The starting design is an 89-residue helical minibinder that rests its second and third helices against an SH3 domain-containing protein from the Bacillus cereus group. All structures and binding effects described here are computed, and none has been measured.

Target sequence: RGETAVFILNMLQVIETGSVQKGIGTAEINGIGVNVRSGAGAGYLVVRKASKGEKVTVYEEKNGWLRIGTDEWIYNEPSYIVYKKDGN

Starting binder: MSERKRKEAVKELAGIVLQFAPGIPHKTRMKIAEKVLLVAEIYEPPPEVLMEVMIREMKKYIPNLRMSASERREMLEKLRRFLKKLRAQ

In silico complex, binder last:
């Protein structure tokens, strides 16, 4: 009903807002063959390949790796990735 | 890659650093080699890109490093051979 529909919409909006993490920067994929891995390391499973020209939000830095999504990490090598950290 | 093969790869890359930037201390040459190997494994780059990575890392320690065209060509050939061996495993 009306009150139930408003509650459901509010819950969905909270879920969307609550799942949105503020990024710490942006990265553009500037090379071919960039693997997106499930963790911050060369030993983690490749979960997808990033396309050249793809622009992603970076949420975390760890030992040269950038987290660009849930269980999605790329290695920040300047020959392949243009990473711009928000602010200084 | 096995620990033995990784150690051999790092030594080979550190030897290339020594040849073209002999003023870089041994400990630092090993660190550069480890970084170059990591890029080689993660991105499987062409030799030209791997050479750019190595030169970039060397310049962190010798900012005014200059290499002649013949030196760059020789380094490129050594890295091409290195990558061929690495990928044959």
């Amino acid at each position: 009903r009306g009150e139930t529909a408003v509650f459901i919409l509010n819950m969905l909006q909270v879920i969307e807002t609550g799942s949105v993490q503020k990024g710490i920067g942006t990265a553009e994929i500037n090379g071919i063959g960039v693997n997106v891995r499930s963790g911050a390391g060369a030993g983690y499973l490749v979960v997808r390949k990033a396309s050249k020209g793809e622009k992603v939000t970076v949420y975390e830095e760890k030992n040269g790796w950038l987290r660009i999504g849930t269980d999605e990490w790329i290695y920040n090598e300047p020959s392949y990735i243009v990473y711009k950290k928000d602010g200084n | 890659m096995s620990e033995r093969k990784r150690k051999e790869a790092v030594k080979e890359l550190a030897g290339i650093v020594l040849q073209f930037a002999p003023g870089i201390p041994h400990k630092t040459r090993m660190k550069i080699a480890e970084k170059v190997l990591l890029v080689a494994e993660i991105y499987e780059p062409p030799p030209e890109v791997l050479m750019e990575v190595m030169i970039r890392e060397m310049k962190k320690y010798i900012p005014n490093l200059r290499m002649s065209a013949s030196e760059r060509r020789e380094m490129l050939e050594k890295l091409r051979r290195f990558l061929k061996k690495l990928r044959a495993q």

On the binder's second helix, K35 and L38 lie against target Y75, I42 against target W65 and Y75, and V39 against target E77. Binder Y43 sits among target V34, Y75, E77 and Y80 and hydrogen bonds to the Y75 backbone. From the third helix, R56 forms a salt bridge with target E77 and touches target P78. Every replacement below is in the binder.

The first mutant, P45V+V49I+R56P, gives a large predicted loss, with no reliable bound pose. Binder P45 and V49 only graze the target near Y80. Proline at 56 cannot form the salt bridge and tends to disrupt a helix, making it the likeliest cause.

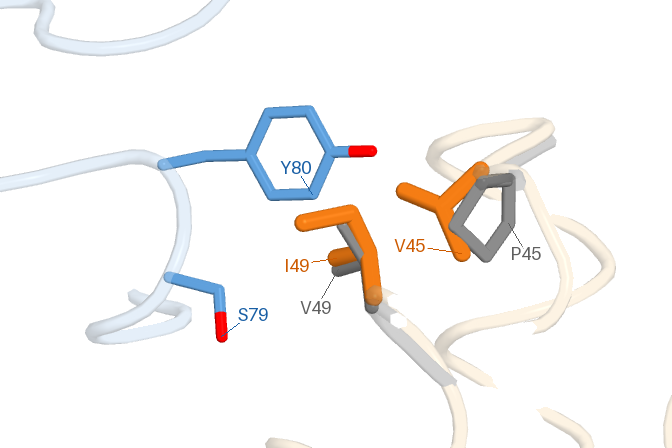
V49I and P45V near target S79 and Y80, overlaid on the earlier pose, with old side chains gray, new ones orange and target residues blue. These views use one predicted model apiece and draw its polar contacts as dashes; the discussion ignores those that don't recur across predictions.

K35F+Y43F+V53L is predicted to bind much more weakly, and its position on the target is uncertain. Phenylalanine keeps the ring at 43 but lacks the hydroxyl that presumably bonds to the target's Y75 backbone. The other two replacements may contribute.

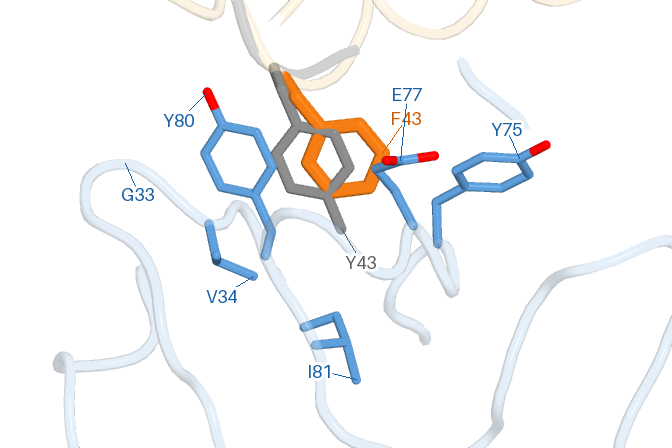
Y43F near target V34, Y75 and Y80, overlaid on the earlier pose.

L38V+P45D+P46K is expected to reduce affinity sharply, leaving no dependable pose. Valine may be too short to reach target Y75 as leucine does, and losing both prolines could loosen the binder loop beside target Y80.

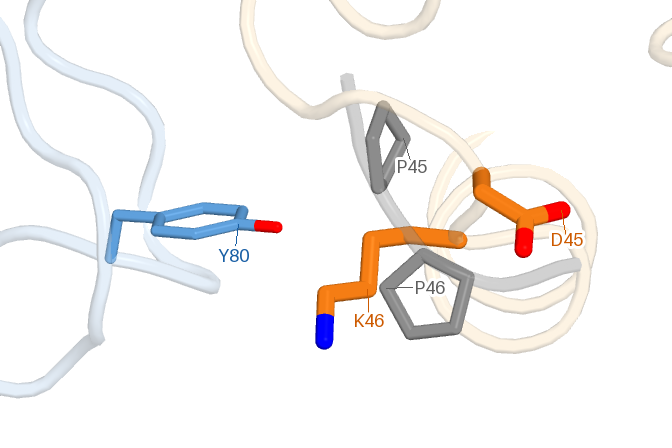
P46K and P45D near target Y80, overlaid on the earlier pose.

With K35H+I42F+Y43W comes a large predicted loss and no clear docking. All three original residues contact target Y75, and the bulkier rings at 42 and 43 may crowd that aromatic surface.

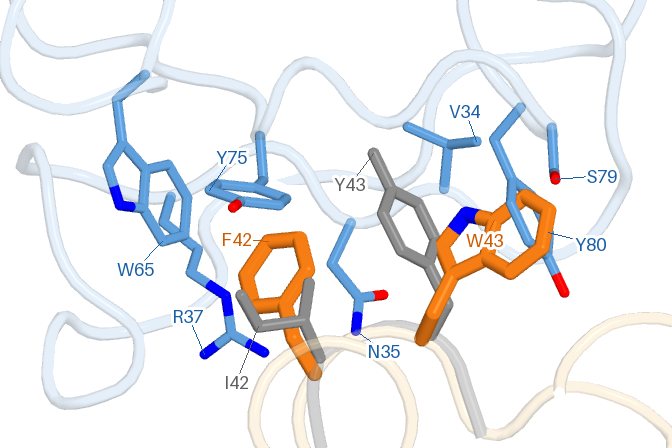
Y43W and I42F near target V34, W65 and Y75, overlaid on the earlier pose.

L38K+P46Y+E52R is predicted to bind more weakly. Lysine at 38 still lies against target Y75, while binder K35 trades its packing on that ring for a hydrogen bond to it and a salt bridge with target E77. Position 46 loses its faint touch on target Y80, and 52 makes no lasting contact either way. The new polar bonds may not repay the cost of putting a charge where leucine was.

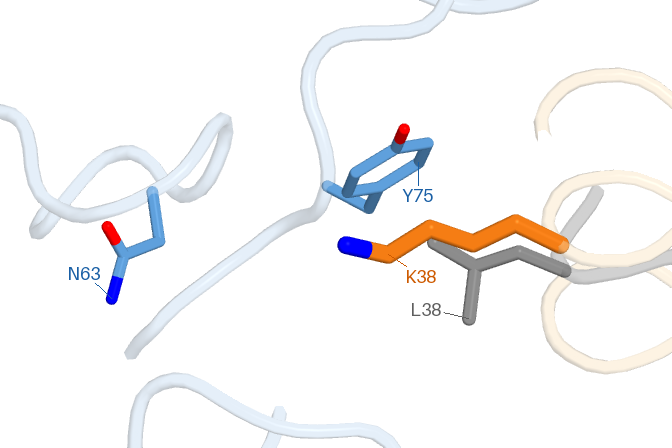
L38K near target N63 and Y75.

For K35M+Y43R+E52N, the predicted loss is large and the pose unresolved. Binder E52 has no stable contact to lose, so suspicion falls more on flexible, charged arginine, probably a poor substitute for the ring nestled between target V34, Y75 and Y80.

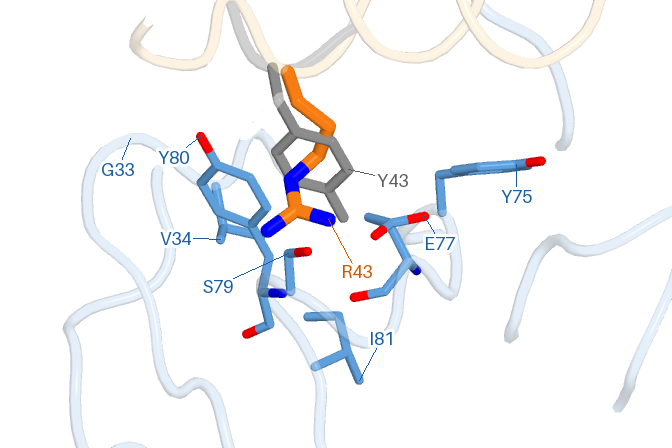
Y43R near target V34, Y75 and Y80, overlaid on the earlier pose.

L38E+I42D+Y43H is expected to reduce affinity greatly, and no trustworthy pose emerges. Two acids replace the hydrophobic residues covering target W65 and Y75, where shedding their water would likely be costly. Histidine also has less reach than tyrosine.

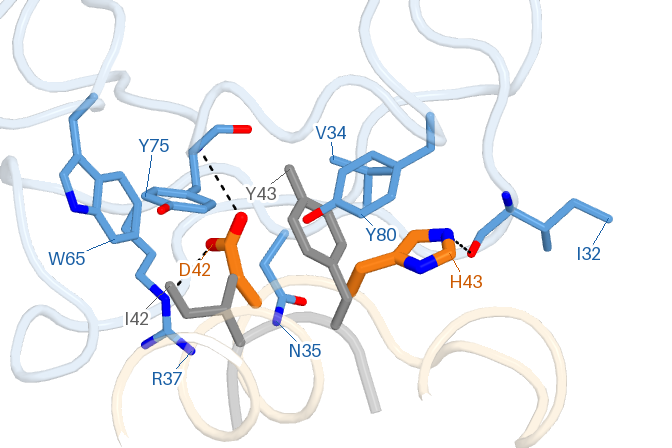
Y43H and I42D near target V34, W65 and Y75.

H26R+V49K+R73E brings a predicted loss. Where valine only brushes target S79 and Y80, lysine lies against both and hydrogen bonds to the S79 backbone. Positions 26 and 73 stay out of regular contact, so the contacts do not explain the result.

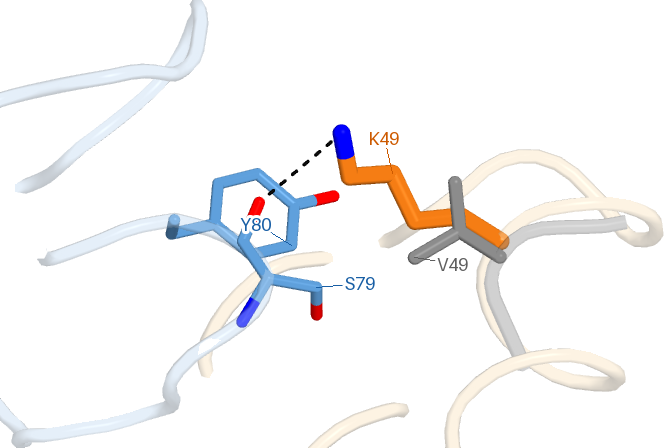
V49K near target S79 and Y80.

K35H+L38M+V39T is predicted to bind much more tightly and becomes the best design so far, with all three replacements carried forward. Lysine at 35 only leans on target Y75, whereas histidine packs against and hydrogen bonds to both Y75 and E77. Methionine at 38 reaches target W65 as well as Y75, and threonine at 39 eases away from target E77. Binder I42 now also meets target R37 and binder V53 meets target E77, though binder E57 comes close to that like charge.

Histidine's polar ring and methionine's flexible, hydrophobic chain plausibly suit this mix of aromatic and acidic residues, but their shares cannot be separated. K35H also appears in an earlier predicted loss, so its companions evidently matter.

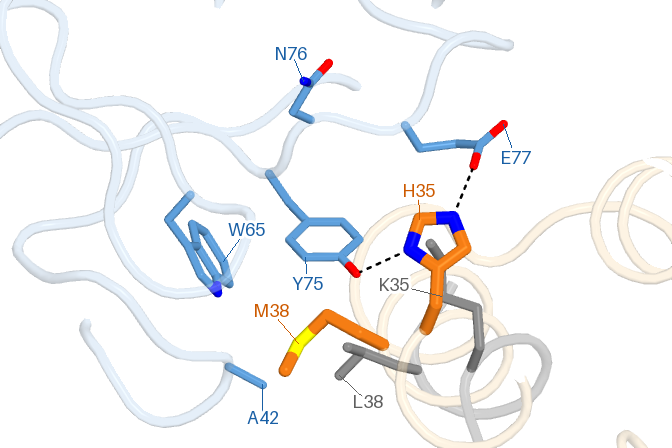
K35H and L38M near target W65, Y75 and E77.

On this new background, E41K+Y43F+V53T yields a large predicted loss with no settled pose. The hydroxyl at 43 is gone again, the charge beside target A42 is reversed, and the side chain against target E77 at 53 becomes more polar.

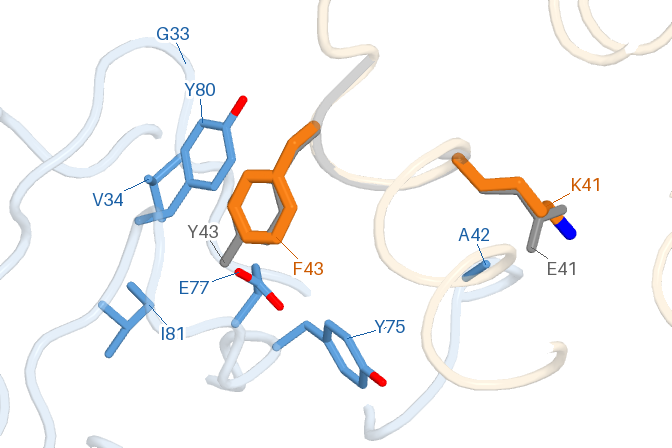
Y43F and E41K near target A42, Y75 and Y80, overlaid on the earlier pose.

H35K+T39A+Y43L is predicted to bind far more weakly and cannot be placed reliably. It gives up the histidine linking target Y75 and E77, while leucine offers neither tyrosine's ring nor its hydroxyl.

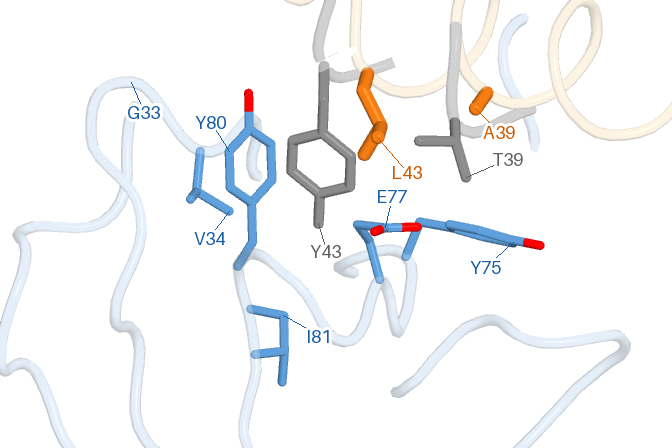
Y43L and T39A near target V34, Y75 and E77.

R6D+P45K+R56M is expected to reduce affinity heavily, again without a clear pose. Binder R6 and P45 only skim the target, so the likelier cause is methionine at 56, which is long but has no charge to pair with target E77.

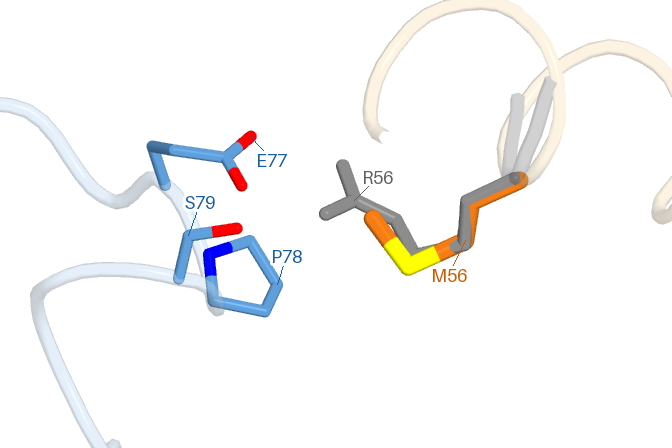
R56M near target E77 and P78, overlaid on the earlier pose.

A large predicted loss follows H35M+T39R+Y43V, whose docking is uncertain. Methionine cannot reproduce histidine's hydrogen bonds, and valine probably leaves much of tyrosine's space empty. Arginine at 39 could in principle pair with target E77, but it does not rescue the combination.

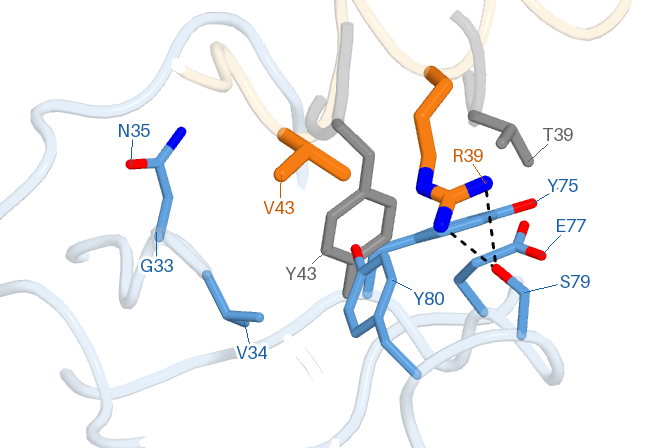
Y43V and T39R near target V34, Y75 and E77.

R6L+E41Q+Y43F is predicted to bind much more weakly, with no convincing pose. Binder R6 and E41 make only glancing contact with target A42. That points more strongly to the missing hydroxyl at 43, although Y43F is never tested alone.

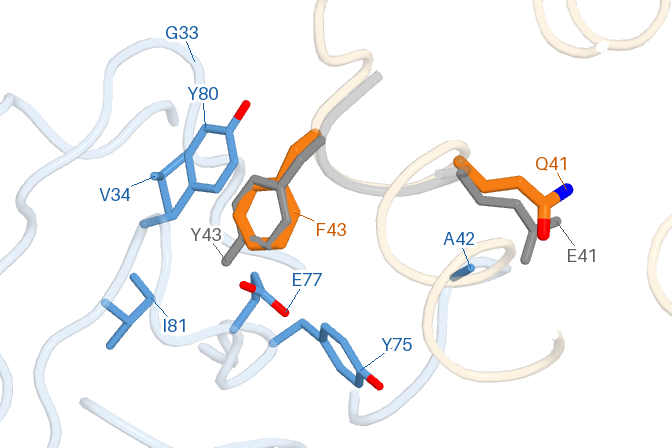
Y43F and E41Q near target A42, Y75 and Y80.

M38A+V53I+R56K produces a large predicted loss and an ill-defined complex. Alanine removes most of the side chain covering target W65 and Y75, and isoleucine adds a carbon beside target E77. Lysine keeps the charge at 56 but lacks arginine's broad, flat head for pairing with that glutamate.

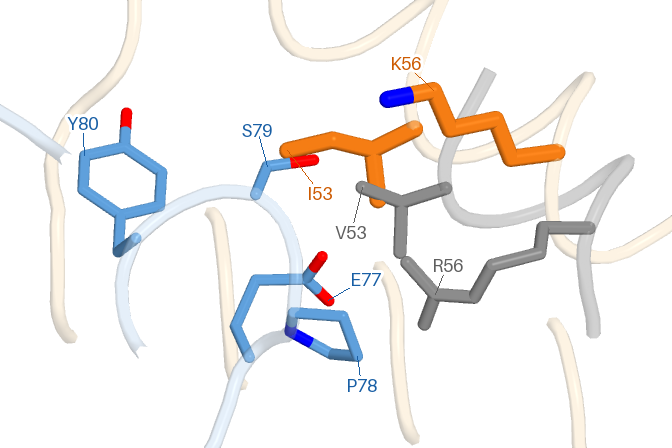
V53I and R56K near target E77 and P78.

M38V+E41R+V49P is expected to reduce affinity severely, and its pose is unreliable. Short, branched valine is unlikely to span target W65 and Y75 as methionine does, and proline at 49 may disturb the binder's third helix.

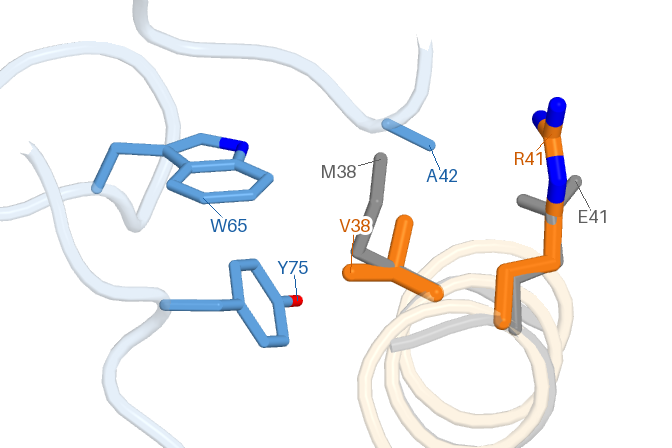
M38V and E41R near target A42, W65 and Y75, overlaid on the earlier pose.

The predicted loss for I42A+V53P+R56D is also large, with no dependable docking. Binder I42 touches target R37, A42, W65 and Y75, a patch alanine can hardly cover. Proline enters the third helix, and aspartate at 56 would be expected to repel target E77.

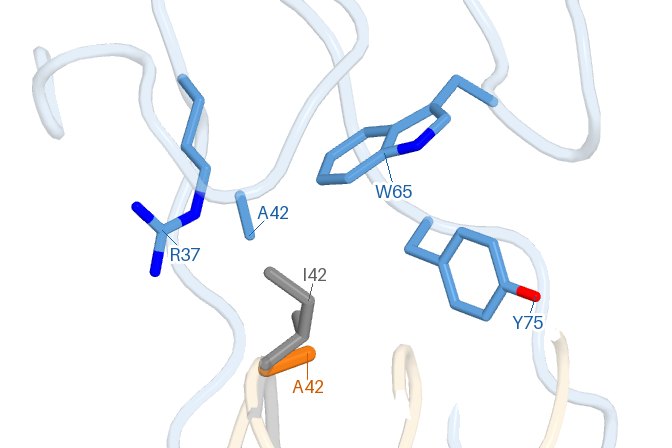
I42A near target R37, W65 and Y75, overlaid on the earlier pose.

K11E+Q19K+V53I brings a predicted gain, and all three are kept in the best design so far. Isoleucine rests on target E77 just as valine does, and positions 11 and 19 in the first helix make no lasting target contact. A snugger fit or a steadier fold is possible, but the contacts do not settle it. The earlier predicted loss with V53I probably owes more to M38A or R56K.

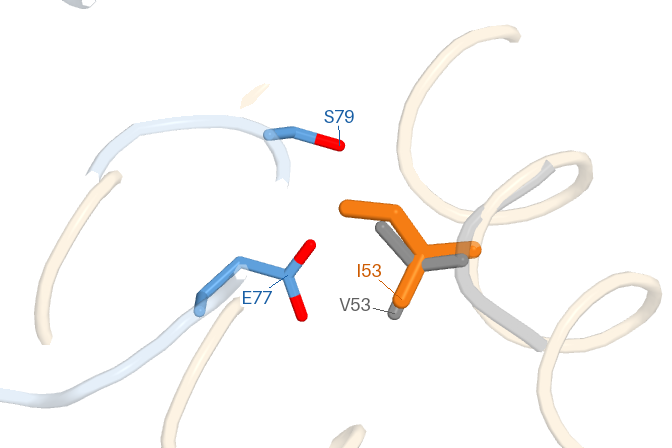
V53I near target E77 and S79.

E41D+Y43F+R56E is predicted to bind far more weakly and has no well-defined pose. It shortens the side chain against target A42, removes the hydroxyl at 43, and puts an acid where arginine pairs with target E77.

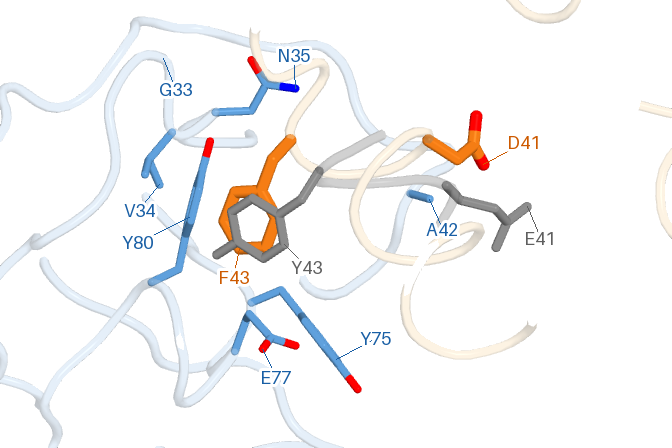
Y43F and E41D near target A42, Y75 and Y80.

The best design overall is the start plus K11E+Q19K+K35H+L38M+V39T+V53I. It has a confidently modelled interface and a large predicted gain over the starting design.

Final binder: MSERKRKEAVEELAGIVLKFAPGIPHKTRMKIAEHVLMTAEIYEPPPEVLMEIMIREMKKYIPNLRMSASERREMLEKLRRFLKKLRAQ

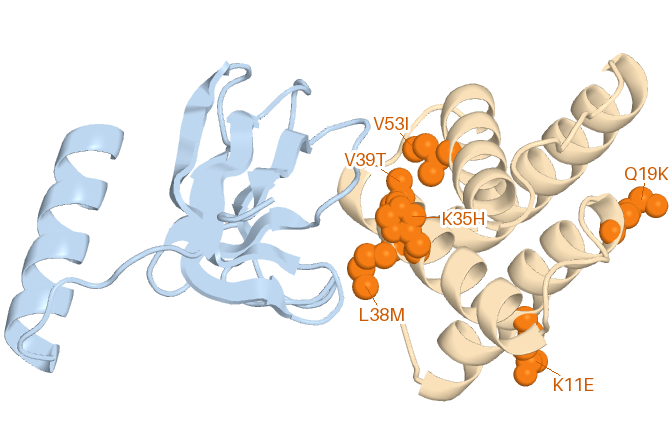
The final complex, with the target pale blue, the binder pale orange and the side chains that differ from the start as orange spheres.

For this target, the predictions favor covering its W65 and Y75 with hydrophobic side chains of good reach, here binder M38 and I42. They favor histidine at binder position 35, bonding to target Y75 and E77, in company with M38 and T39. Binder I53 and E41 add packing against target E77 and A42, respectively.

They also favor keeping binder Y43, with its ring among target V34, Y75 and Y80 and its bond to the Y75 backbone, and binder R56, paired with target E77. Every mutant that alters either shows a large predicted loss, even with phenylalanine at 43 or lysine at 56, though always alongside other replacements. With the same caveat, the predictions disfavor short or charged residues at 38 and 42, a bulky ring at 42, and prolines in the third helix.